# Substitutions in a minibinder against a Fructobacillus LysR-family regulator

The chemical problem at this site is that greasy and polar groups sit side by side. Leucine, isoleucine, phenylalanine and proline are interspersed with hydroxyls and charges, many of them on loops. A binder has to cover the nonpolar surface while paying for any water it strips from the polar groups.

The target is a LysR-family regulatory helix-turn-helix protein from Fructobacillus, with this sequence: MRIQDLEYYLSLAELGSFSQVSKKFQVSQPTISLAMQRLEKELNTELIWRDPGHQKLALTHPGQILLKHAKKIVAQYQQAEDEIQKEAEQKLVLGLSEIVDFAYFPSIEEHLSDHFFTHLRKETVNAETALEQLQKGQFDALLITGSLPIEEKLTIIDIPHPPLHLSAGKPLPDFQLSFVYQKDSLENSDLALILEELQGAIASAQAKDFALISKSE

The starting minibinder is: SDRERFLRARRLFKEVQLLIAIGRELYGVDIEFPPETERFLRRIARLVEEAARDPRYYPLFTEEIVEELEEIVDQAYDAVEEAKRAKAERES

In silico complex, binder last:
């Protein structure tokens, strides 16, 4: 049974005309007729009067039963589609500087649930322009290098981290690591929960040594 | 073993990439390599990607490749240290 066939059925019961339904859905009248035949075959009953003596479309008693329940089925299906679409559109956009994306995010990622990634989009950004992009709403949060100026509307969290080293033991230059988001982001409860999980993963990765990119095997 | 050389080559290649990122982000310097080194690094990038999907590529990571990557890491490290010193002199 197809949801589309129920949609045709509901419209047919409402409009009373195969021609009007076919016009509404921009399909041929045979398409609508075949859909009605498919429903009747699958339900093993007639839903629509086929009597040539009737000038108006009429539903059988089983057809009236289907009409009542088909309204609910189609509505529930549409609601499920709407909720799935909203789920896909509710993503946190996280901006990462190149160093952070390459050296830190893989370790942070290990502390995030797989479900979290259905709500995350990360993008690599230039650390010099990232703050402006955050303030314009292009990002929901940043994890970038550098010490940032105090901004009244921003939460800026300094992330402690050990120095990085090459596998040969040579030290790499040190730098400040900052996690940044707008203070009003916490007014959105869904975003606040996502930010909380991300902060927890950053803190857990901080408890692990970031010193060697290739230590994980 | 072939796997150990692949993992070491991948690690060294990642270190080259990190050094390039540090030079650019912290010091505003694009580390330059000779054209033959750039071609080598592009080849290694493709091979690492292929070997991540198919272990039959592991034998292509020879000891010579590992040694060349080690030299490139050293060159990139020296370039970053030079950029760091140059920045410190401008700010002194």
């Amino acid at each position: 049974m197809r949801i589309q066939d129920l949609e045709y059925y509901l419209s047919l019961a409402e409009l009373g005309s195969f021609s009007q339904v076919s016009k509404k859905f921009q399909v041929s009248q045979p398409t609508i007729s075949l859909a009605m035949q498919r429903l009747e075959k699958e339900l093993n009953t007639e839903l629509i009067w086929r009597d040539p003596g009737h000038q108006k479309l009429a539903l059988t008693h089983p057809g009236q039963i289907l009409l009542k329940h088909a309204k609910k089925i189609v509505a529930q299906y549409q609601q499920a589609e709407d909720e799935i679409q909203k789920e896909a559109e509710q993503k946190l956009v996280l901006g990462l500087s190149e160093i952070v994306d390459f050296a830190y995010f893989p370790s942070i990622e290990e502390h995030l649930s797989d479900h979290f990634f259905t709500h995350l989009r990360k993008e690599t950004v230039n650390a010099e322009t990232a703050l402006e992009q955050l303030q314009k709403g292009q990002f929901d949060a940043l994890l970038i290098t550098g010490s940032l100026p105090i901004e009244e509307k921003l939460t800026i969290i300094d992330i402690p981290h050990p120095p990085l080293h090459l596998s040969a033991g040579k030290p790499l230059p040190d730098f400040q690591l900052s996690f940044v988001y707008q203070k009003d982001s916490l007014e959105n409860s869904d975003l606040a929960l996502i930010l909380e999980e991300l902060q927890g993963a950053i803190a857990s990765a901080q408890a692990k040594d970031f010193a060697l990119i290739s230590k994980s095997e | 073993s072939d796997r150990e050389r692949f993992l070491r080559a991948r690690r060294l290649f990642k270190e080259v990439q990190l050094l390039i990122a540090i030079g650019r982000e912290l010091y505003g310097v694009d580390i330059e390599f000779p054209p033959e080194t750039e071609r080598f690094l592009r080849r290694i990038a493709r091979l690492v990607e292929e070997a991540a999907r198919d272990p039959r590529y592991y034998p292509l990571f020879t000891e010579e490749i590992v040694e060349e990557l080690e030299e490139i890491v050293d060159q990139a490290y020296d370039a970053v240290e030079e950029a760091k010193r140059a920045k410190a002199e401008r700010e002194s």

Structures and outcomes here are all computational, so a prediction, not an assay, decides each verdict.

The binder faces the target with helices 1 and 4. It has 92 residues, and every residue mentioned with a higher number belongs to the target. Each mutant is built on and compared with the working design, meaning the best sequence so far.

## Arg11→Lys and Leu18→Lys

Both positions are in helix 1, where Arg11 rests against the target's Ser167 and Leu18 against its Phe102. The takeaway for this pair is that predicted binding deteriorates, and neither substitution is kept.

Lys11 still reaches Ser167, but Lys18 leaves Phe102 for Ala103. Putting a charge on a hydrophobic patch is the likely cost, although the pairing leaves that unproven.

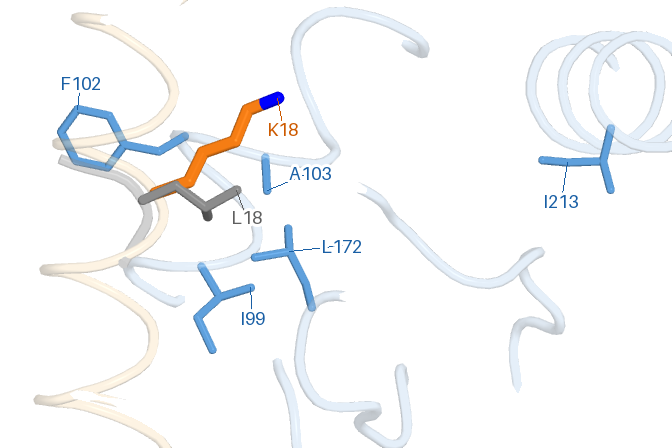
Leu18→Lys near the target's Phe102 and Ala103, with the old side chain gray, the new one orange and target residues blue. These views use one predicted model apiece and draw its polar contacts as dashes; a bond that most other predictions lack is treated as absent in the text.

## Arg11→Tyr and Arg24→Leu

Arg11 touches the target's Ser167, while Arg24, farther along helix 1, forms a salt bridge with its Glu98. The sequence containing both substitutions is predicted to bind more loosely and is set aside.

Tyr11 keeps the Ser167 contact, whereas Leu24 finds no lasting partner. Leucine cannot pair with a carboxylate, so the missing salt bridge is a plausible cause, though the tyrosine may contribute.

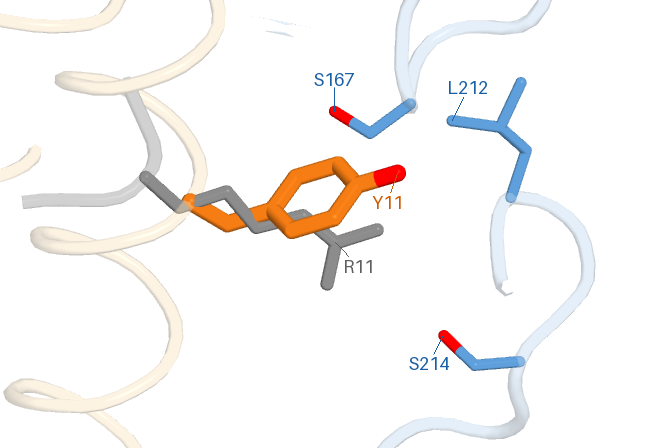
Arg11→Tyr beside the target's Ser167, Leu212 and Ser214.

## Phe13→His

Phe13 is in helix 1 and has no persistent contact with the target. If this substitution were made, binding would probably be much the same, so the working design keeps phenylalanine.

His13 also stays clear of the target. The binder's Glu25 trades a little packing on Ala127 for Ser97, with no evident consequence.

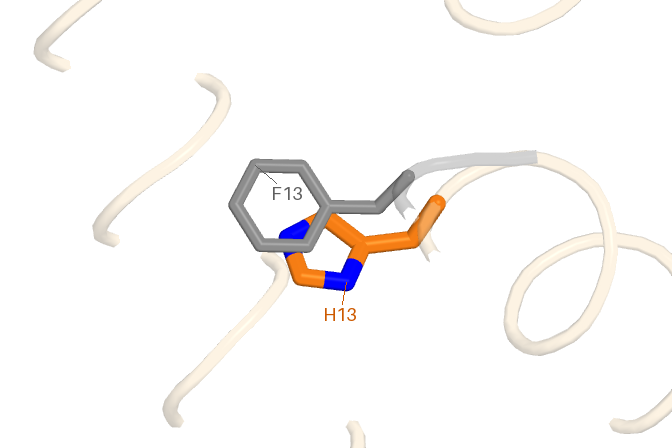
Phe13→His, with no target residue close enough to draw.

## Glu15→Trp

Glu15, in helix 1, lies against the target's Leu166 and Ser167 and hydrogen-bonds to the serine's side chain and backbone. With tryptophan here, the prediction is essentially no change in binding, and Glu15 stays.

Trp15 touches only Leu166. Either the hydrogen bonds are worth little, as is common where water competes for them, or the large ring's packing makes up for their loss.

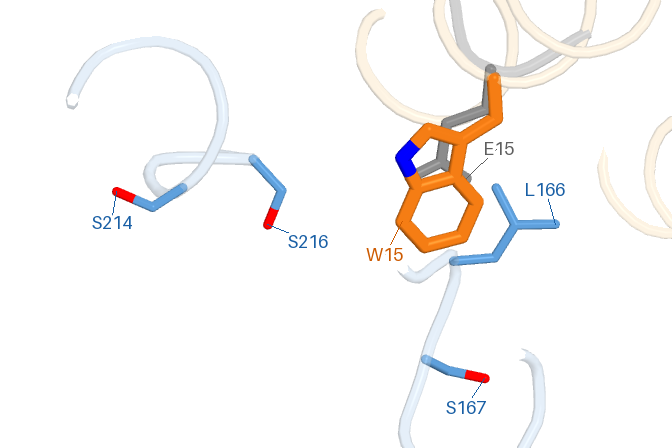
Glu15→Trp next to the target's Leu166 and Ser167.

## Asp74→Gln

Asp74 in helix 4 forms a salt bridge with the target's Lys170. Here the takeaway is that predicted binding holds steady, and the substitution is not adopted.

Gln74 hydrogen-bonds to the same lysine. A neutral polar partner appears to serve this target residue about as well as a charged one.

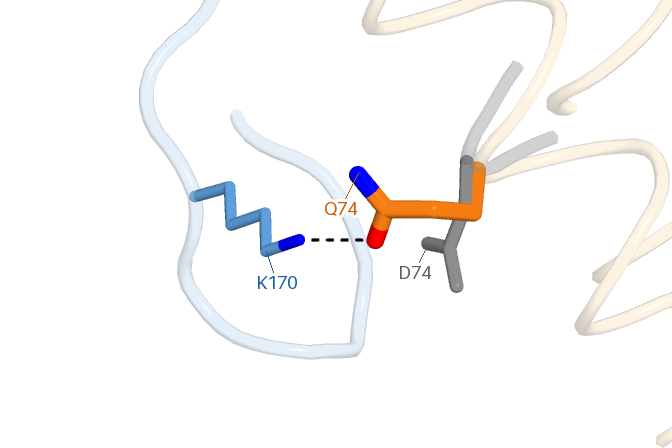
Asp74→Gln facing the target's Lys170.

## Lys14→Asp and Ile22→Val

In helix 1, Lys14 leans on the target's Phe102, and Ile22 sits among its Ile99, Leu172 and Pro173. This mutant is expected to bind about as tightly as the working design, which stays as it is.

Asp14 still touches Phe102. The shorter Val22 loses Leu172 but holds Ile99 and Pro173, and the binder's Leu18 picks up Leu164. Valine preserves the branched, nonpolar character, which may be enough here.

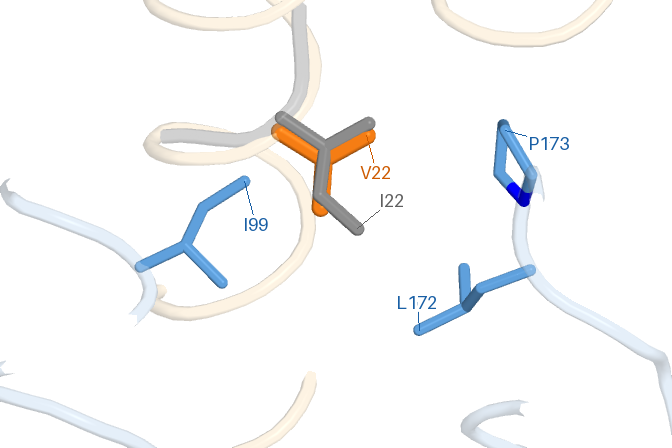
Ile22→Val among the target's Ile99, Leu172 and Pro173.

## Gln17→Met and Glu25→Thr

Gln17 in helix 1 touches the target's Phe102. Glu25, on the same helix, hydrogen-bonds to the target's Ser97 and Thr145 and to the backbone of Glu98 and Ile99, while packing against Ile99, Ala127 and Thr145. Making both substitutions would probably compromise binding, so they are dropped.

Met17 retains Phe102, but Thr25 is left touching only Ile99. Threonine is presumably too short to reach the hydrogen-bond partners, making position 25 the stronger suspect.

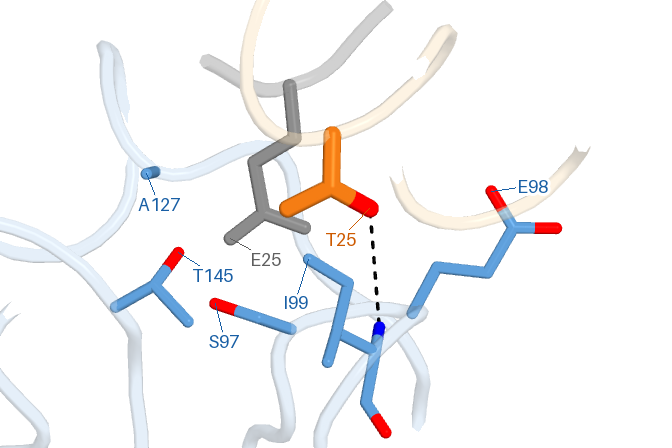
Glu25→Thr by the target's Ser97, Glu98, Ile99, Ala127 and Thr145.

## Leu7→Ala

Leu7, early in helix 1, has no regular partner on the target. Alanine here gives no real change in computed binding and is not carried forward.

Ala7 makes no lasting contact either, which suggests that the interface does not need bulk at this position.

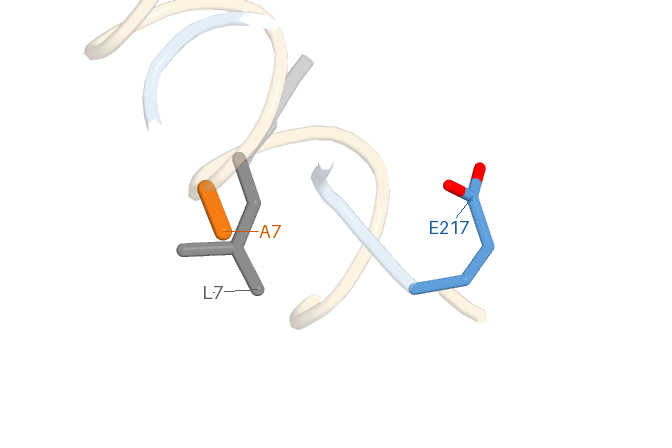
Leu7→Ala with the target's Glu217 nearby.

## Leu18→Ala

Leu18 packs against the target's Phe102 from the middle of helix 1. The upshot of this substitution is that predicted binding deteriorates, so leucine remains.

Ala18 touches Phe102 and Ala103, but the binder shifts on the target, and its Glu25 loses the hydrogen bonds to Ser97 and the backbone of Glu98 and Ile99. Leucine's bulk seems to seat the helix so that a residue two turns away can bond properly. Together with the lysine mutant, this points to a need for both size and nonpolar character.

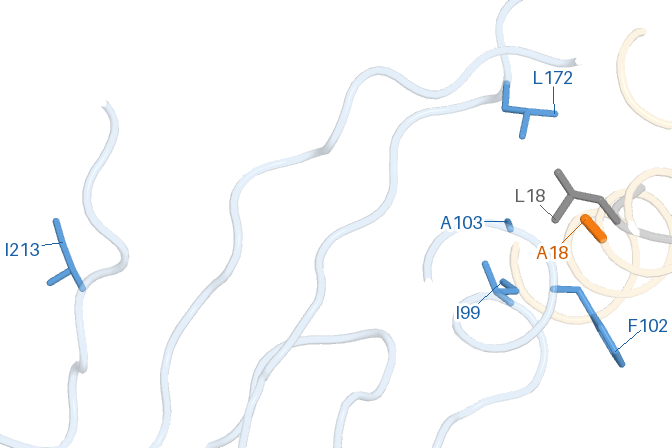
Leu18→Ala near the target's Ile99, Phe102, Ala103, Leu172 and Ile213.

## Ala21→Glu and Glu25→Lys

Ala21 rests on the target's Glu98, one helical turn from Glu25 and its network of hydrogen bonds. The sequence carrying these substitutions is predicted to bind far more loosely and is discarded.

No reliable binding arrangement emerges, so there are no new contacts to interpret. Chemically, Glu21 would put a negative charge beside Glu98, and Lys25 would offer a hydrogen-bond donor where an acceptor used to fit. Either or both could be responsible.

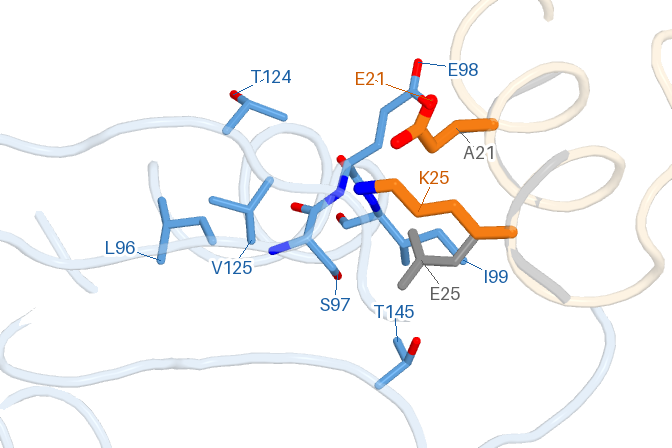
Glu25→Lys and Ala21→Glu laid onto the earlier design's pose, near the target's Ser97, Glu98, Ile99 and Thr145.

## Arg24→Met and Leu26→Phe

Arg24 pairs with the target's Glu98, and Leu26, late in helix 1, nestles against its Ile99 and Phe175. With both substitutions, binding would probably be severely compromised, and the working design takes neither.

Met24 has no lasting target contact. Phe26 keeps leucine's partners and adds Thr145, while the binder's Val80 comes off Pro173. The salt bridge is gone again, and the aromatic ring may also crowd its pocket, but the two effects cannot be separated.

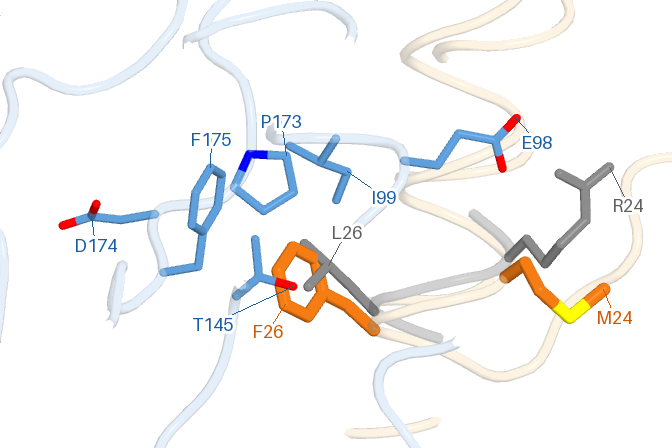
Leu26→Phe and Arg24→Met near the target's Glu98, Ile99, Thr145 and Phe175.

## Glu25→Met

This time Glu25, with its bonds to the target's Ser97, Thr145 and the backbone of Glu98 and Ile99, is replaced alone. The result is a far worse predicted binder, so glutamate stays.

Met25 packs against Ser97, Glu98, Ile99 and Ala127 but makes no hydrogen bonds. It has roughly glutamate's reach, so filling the space is evidently not enough. The target's hydroxyls and backbone amides probably need the carboxylate, which also fits the threonine and lysine mutants.

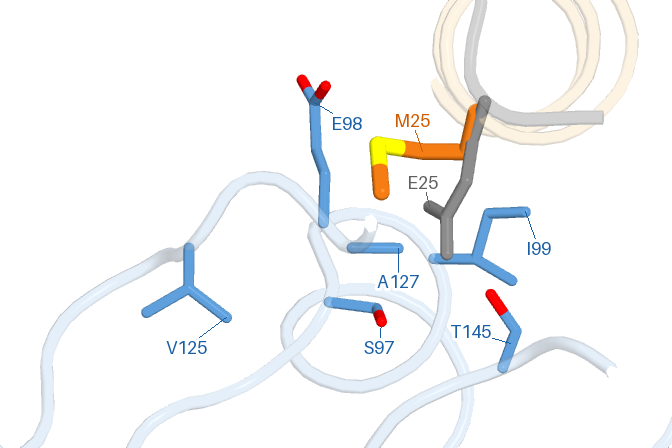
Glu25→Met among the target's Ser97, Glu98, Ile99, Ala127 and Thr145.

## Leu19→Lys

Leu19 in helix 1 lies against the target's Leu166. The takeaway for lysine here is that modelled binding holds steady, and the working design is unchanged.

Lys19 only grazes Leu166. The binder's Ile22 loses Leu172, and its Tyr77 loses Leu166 and a hydrogen bond to the Pro171 backbone. Meanwhile, its Arg10 and Lys14 reach Ile213, and Arg10 forms a salt bridge with Glu217. These gains may offset the losses.

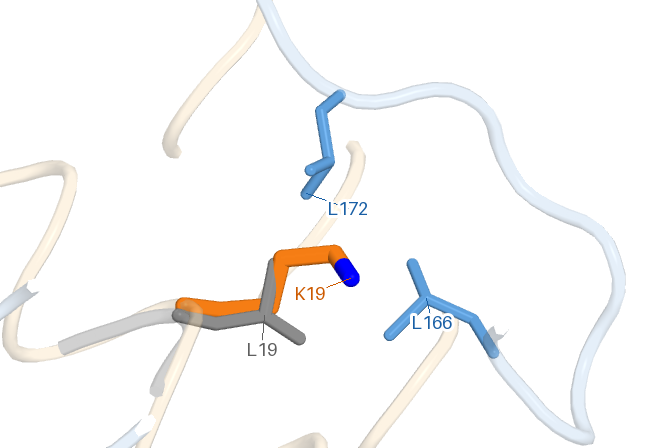
Leu19→Lys beside the target's Leu166 and Leu172.

## Lys14→Arg and Glu81→Met

Lys14 touches the target's Phe102, while Glu81 in helix 4 has no steady partner on the target. The sequence containing this pair is predicted to bind more tightly and becomes the working design.

Arg14 only brushes Phe102, but Met81 now packs against Pro173. A flexible nonpolar side chain suits a proline ring, so methionine is the more obvious explanation, although neither substitution is tested alone.

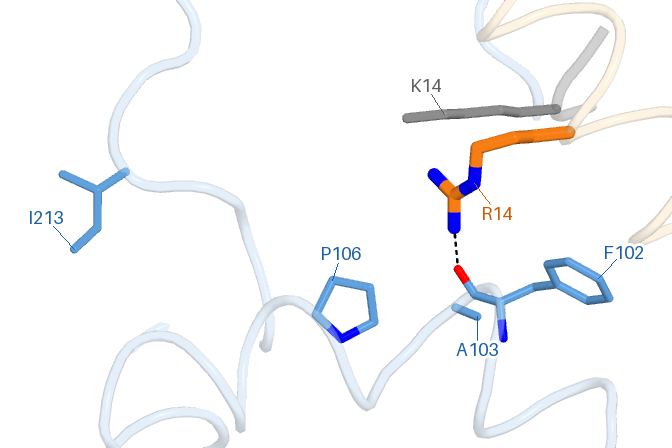
Lys14→Arg near the target's Phe102, Ala103, Pro106 and Ile213.

## Phe13→His alongside Arg14 and Met81

Phe13 still has no persistent target contact in the updated working design. Swapping it for histidine would probably leave binding untouched, and phenylalanine is retained.

His13 again stays off the target, and the binder's Glu25 adds some packing against Ser97. Seeing this on both backgrounds suggests that position 13 has little role in recognition.

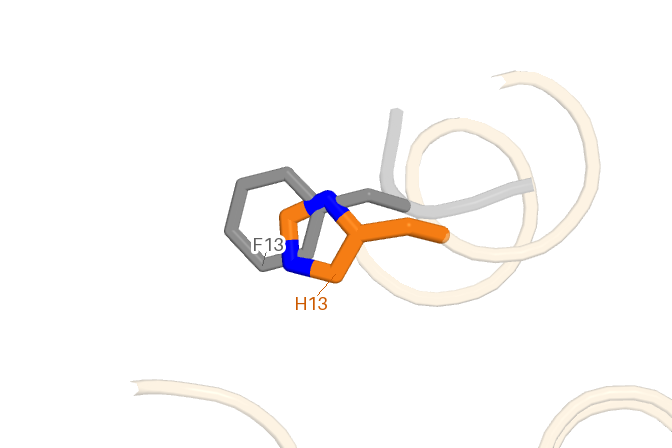
Phe13→His in the updated design, with no target residue near enough to show.

## Ile72→Thr

Ile72 belongs to helix 4 and does not regularly touch the target. Threonine here brings no appreciable change in predicted binding and is not kept.

Thr72 remains out of contact too, so the added hydroxyl presumably has nothing on the target to engage or disturb.

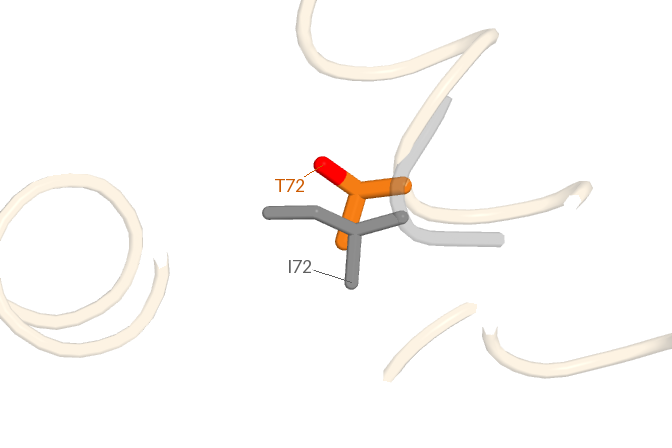
Ile72→Thr, with no target residue within drawing range.

## Ala21→Ile

Ala21 offers just a methyl group to the target's Glu98. The takeaway for this substitution is that predicted binding improves, and it joins the working design.

Ile21 keeps Glu98 and extends to Ile99 and Phe102, while the binder's Lys84 gains contact with Pro173. The larger branched side chain probably covers hydrophobic surface that alanine cannot reach. As the only substitution in this mutant, it can take the credit.

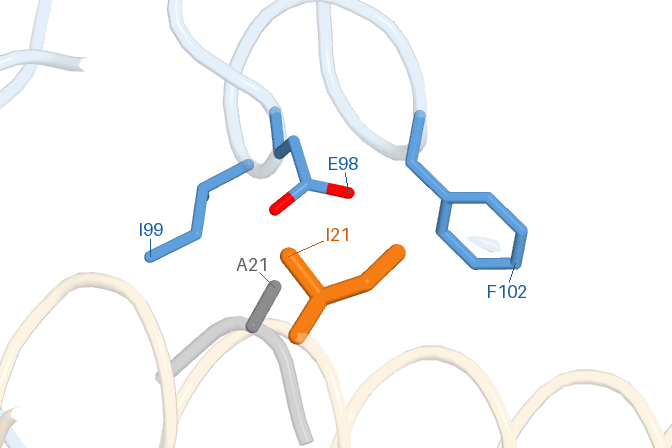
Ala21→Ile against the target's Glu98, Ile99 and Phe102.

## The final design

The best design overall carries Lys14→Arg, Ala21→Ile and Glu81→Met. It is predicted to bind far better than the starting sequence, with a confidently modelled interface.

Its sequence is: SDRERFLRARRLFREVQLLIIIGRELYGVDIEFPPETERFLRRIARLVEEAARDPRYYPLFTEEIVEELEEIVDQAYDAVMEAKRAKAERES

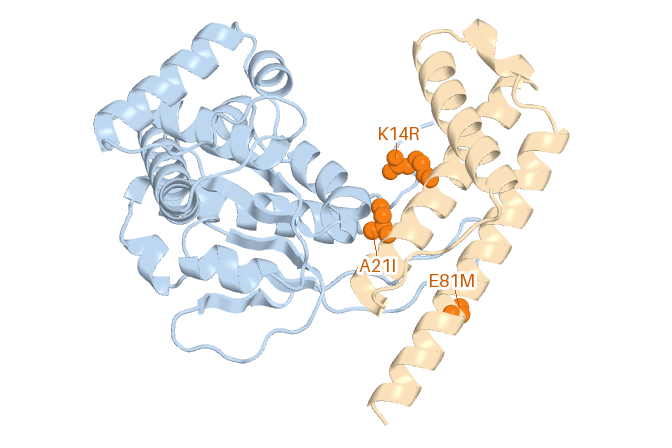
The final complex, with the target pale blue, the binder pale orange and the side chains that differ from the start as orange spheres.

## What this target wants from a binder

Above all, the predictions favor glutamate at binder position 25, bonded to the target's Ser97, Thr145 and the backbone of Glu98 and Ile99. Around it they favor substantial aliphatic side chains: Leu18 on Phe102, Ile21 across Glu98, Ile99 and Phe102, and isoleucine, or possibly valine, at 22. Arg24 opposite Glu98 and Leu26 against Ile99 and Phe175 look worth keeping, though both are changed only in pairs.

On helix 4, Tyr77 and Val80 line the target loop around Pro173 but are never varied. Met81 adds nonpolar cover there, and its predicted benefit is shared with Arg14. Position 74 can meet Lys170 with either aspartate or glutamine. Positions 7, 13, 15, 19 and 72 tolerate the substitutions tried, without gaining from them.

The predictions argue against replacing the carboxylate at 25 or shrinking Leu18. More tentatively, they disfavor a charge at 18, an acid at 21, a nonpolar residue at 24 and an aromatic ring at 26.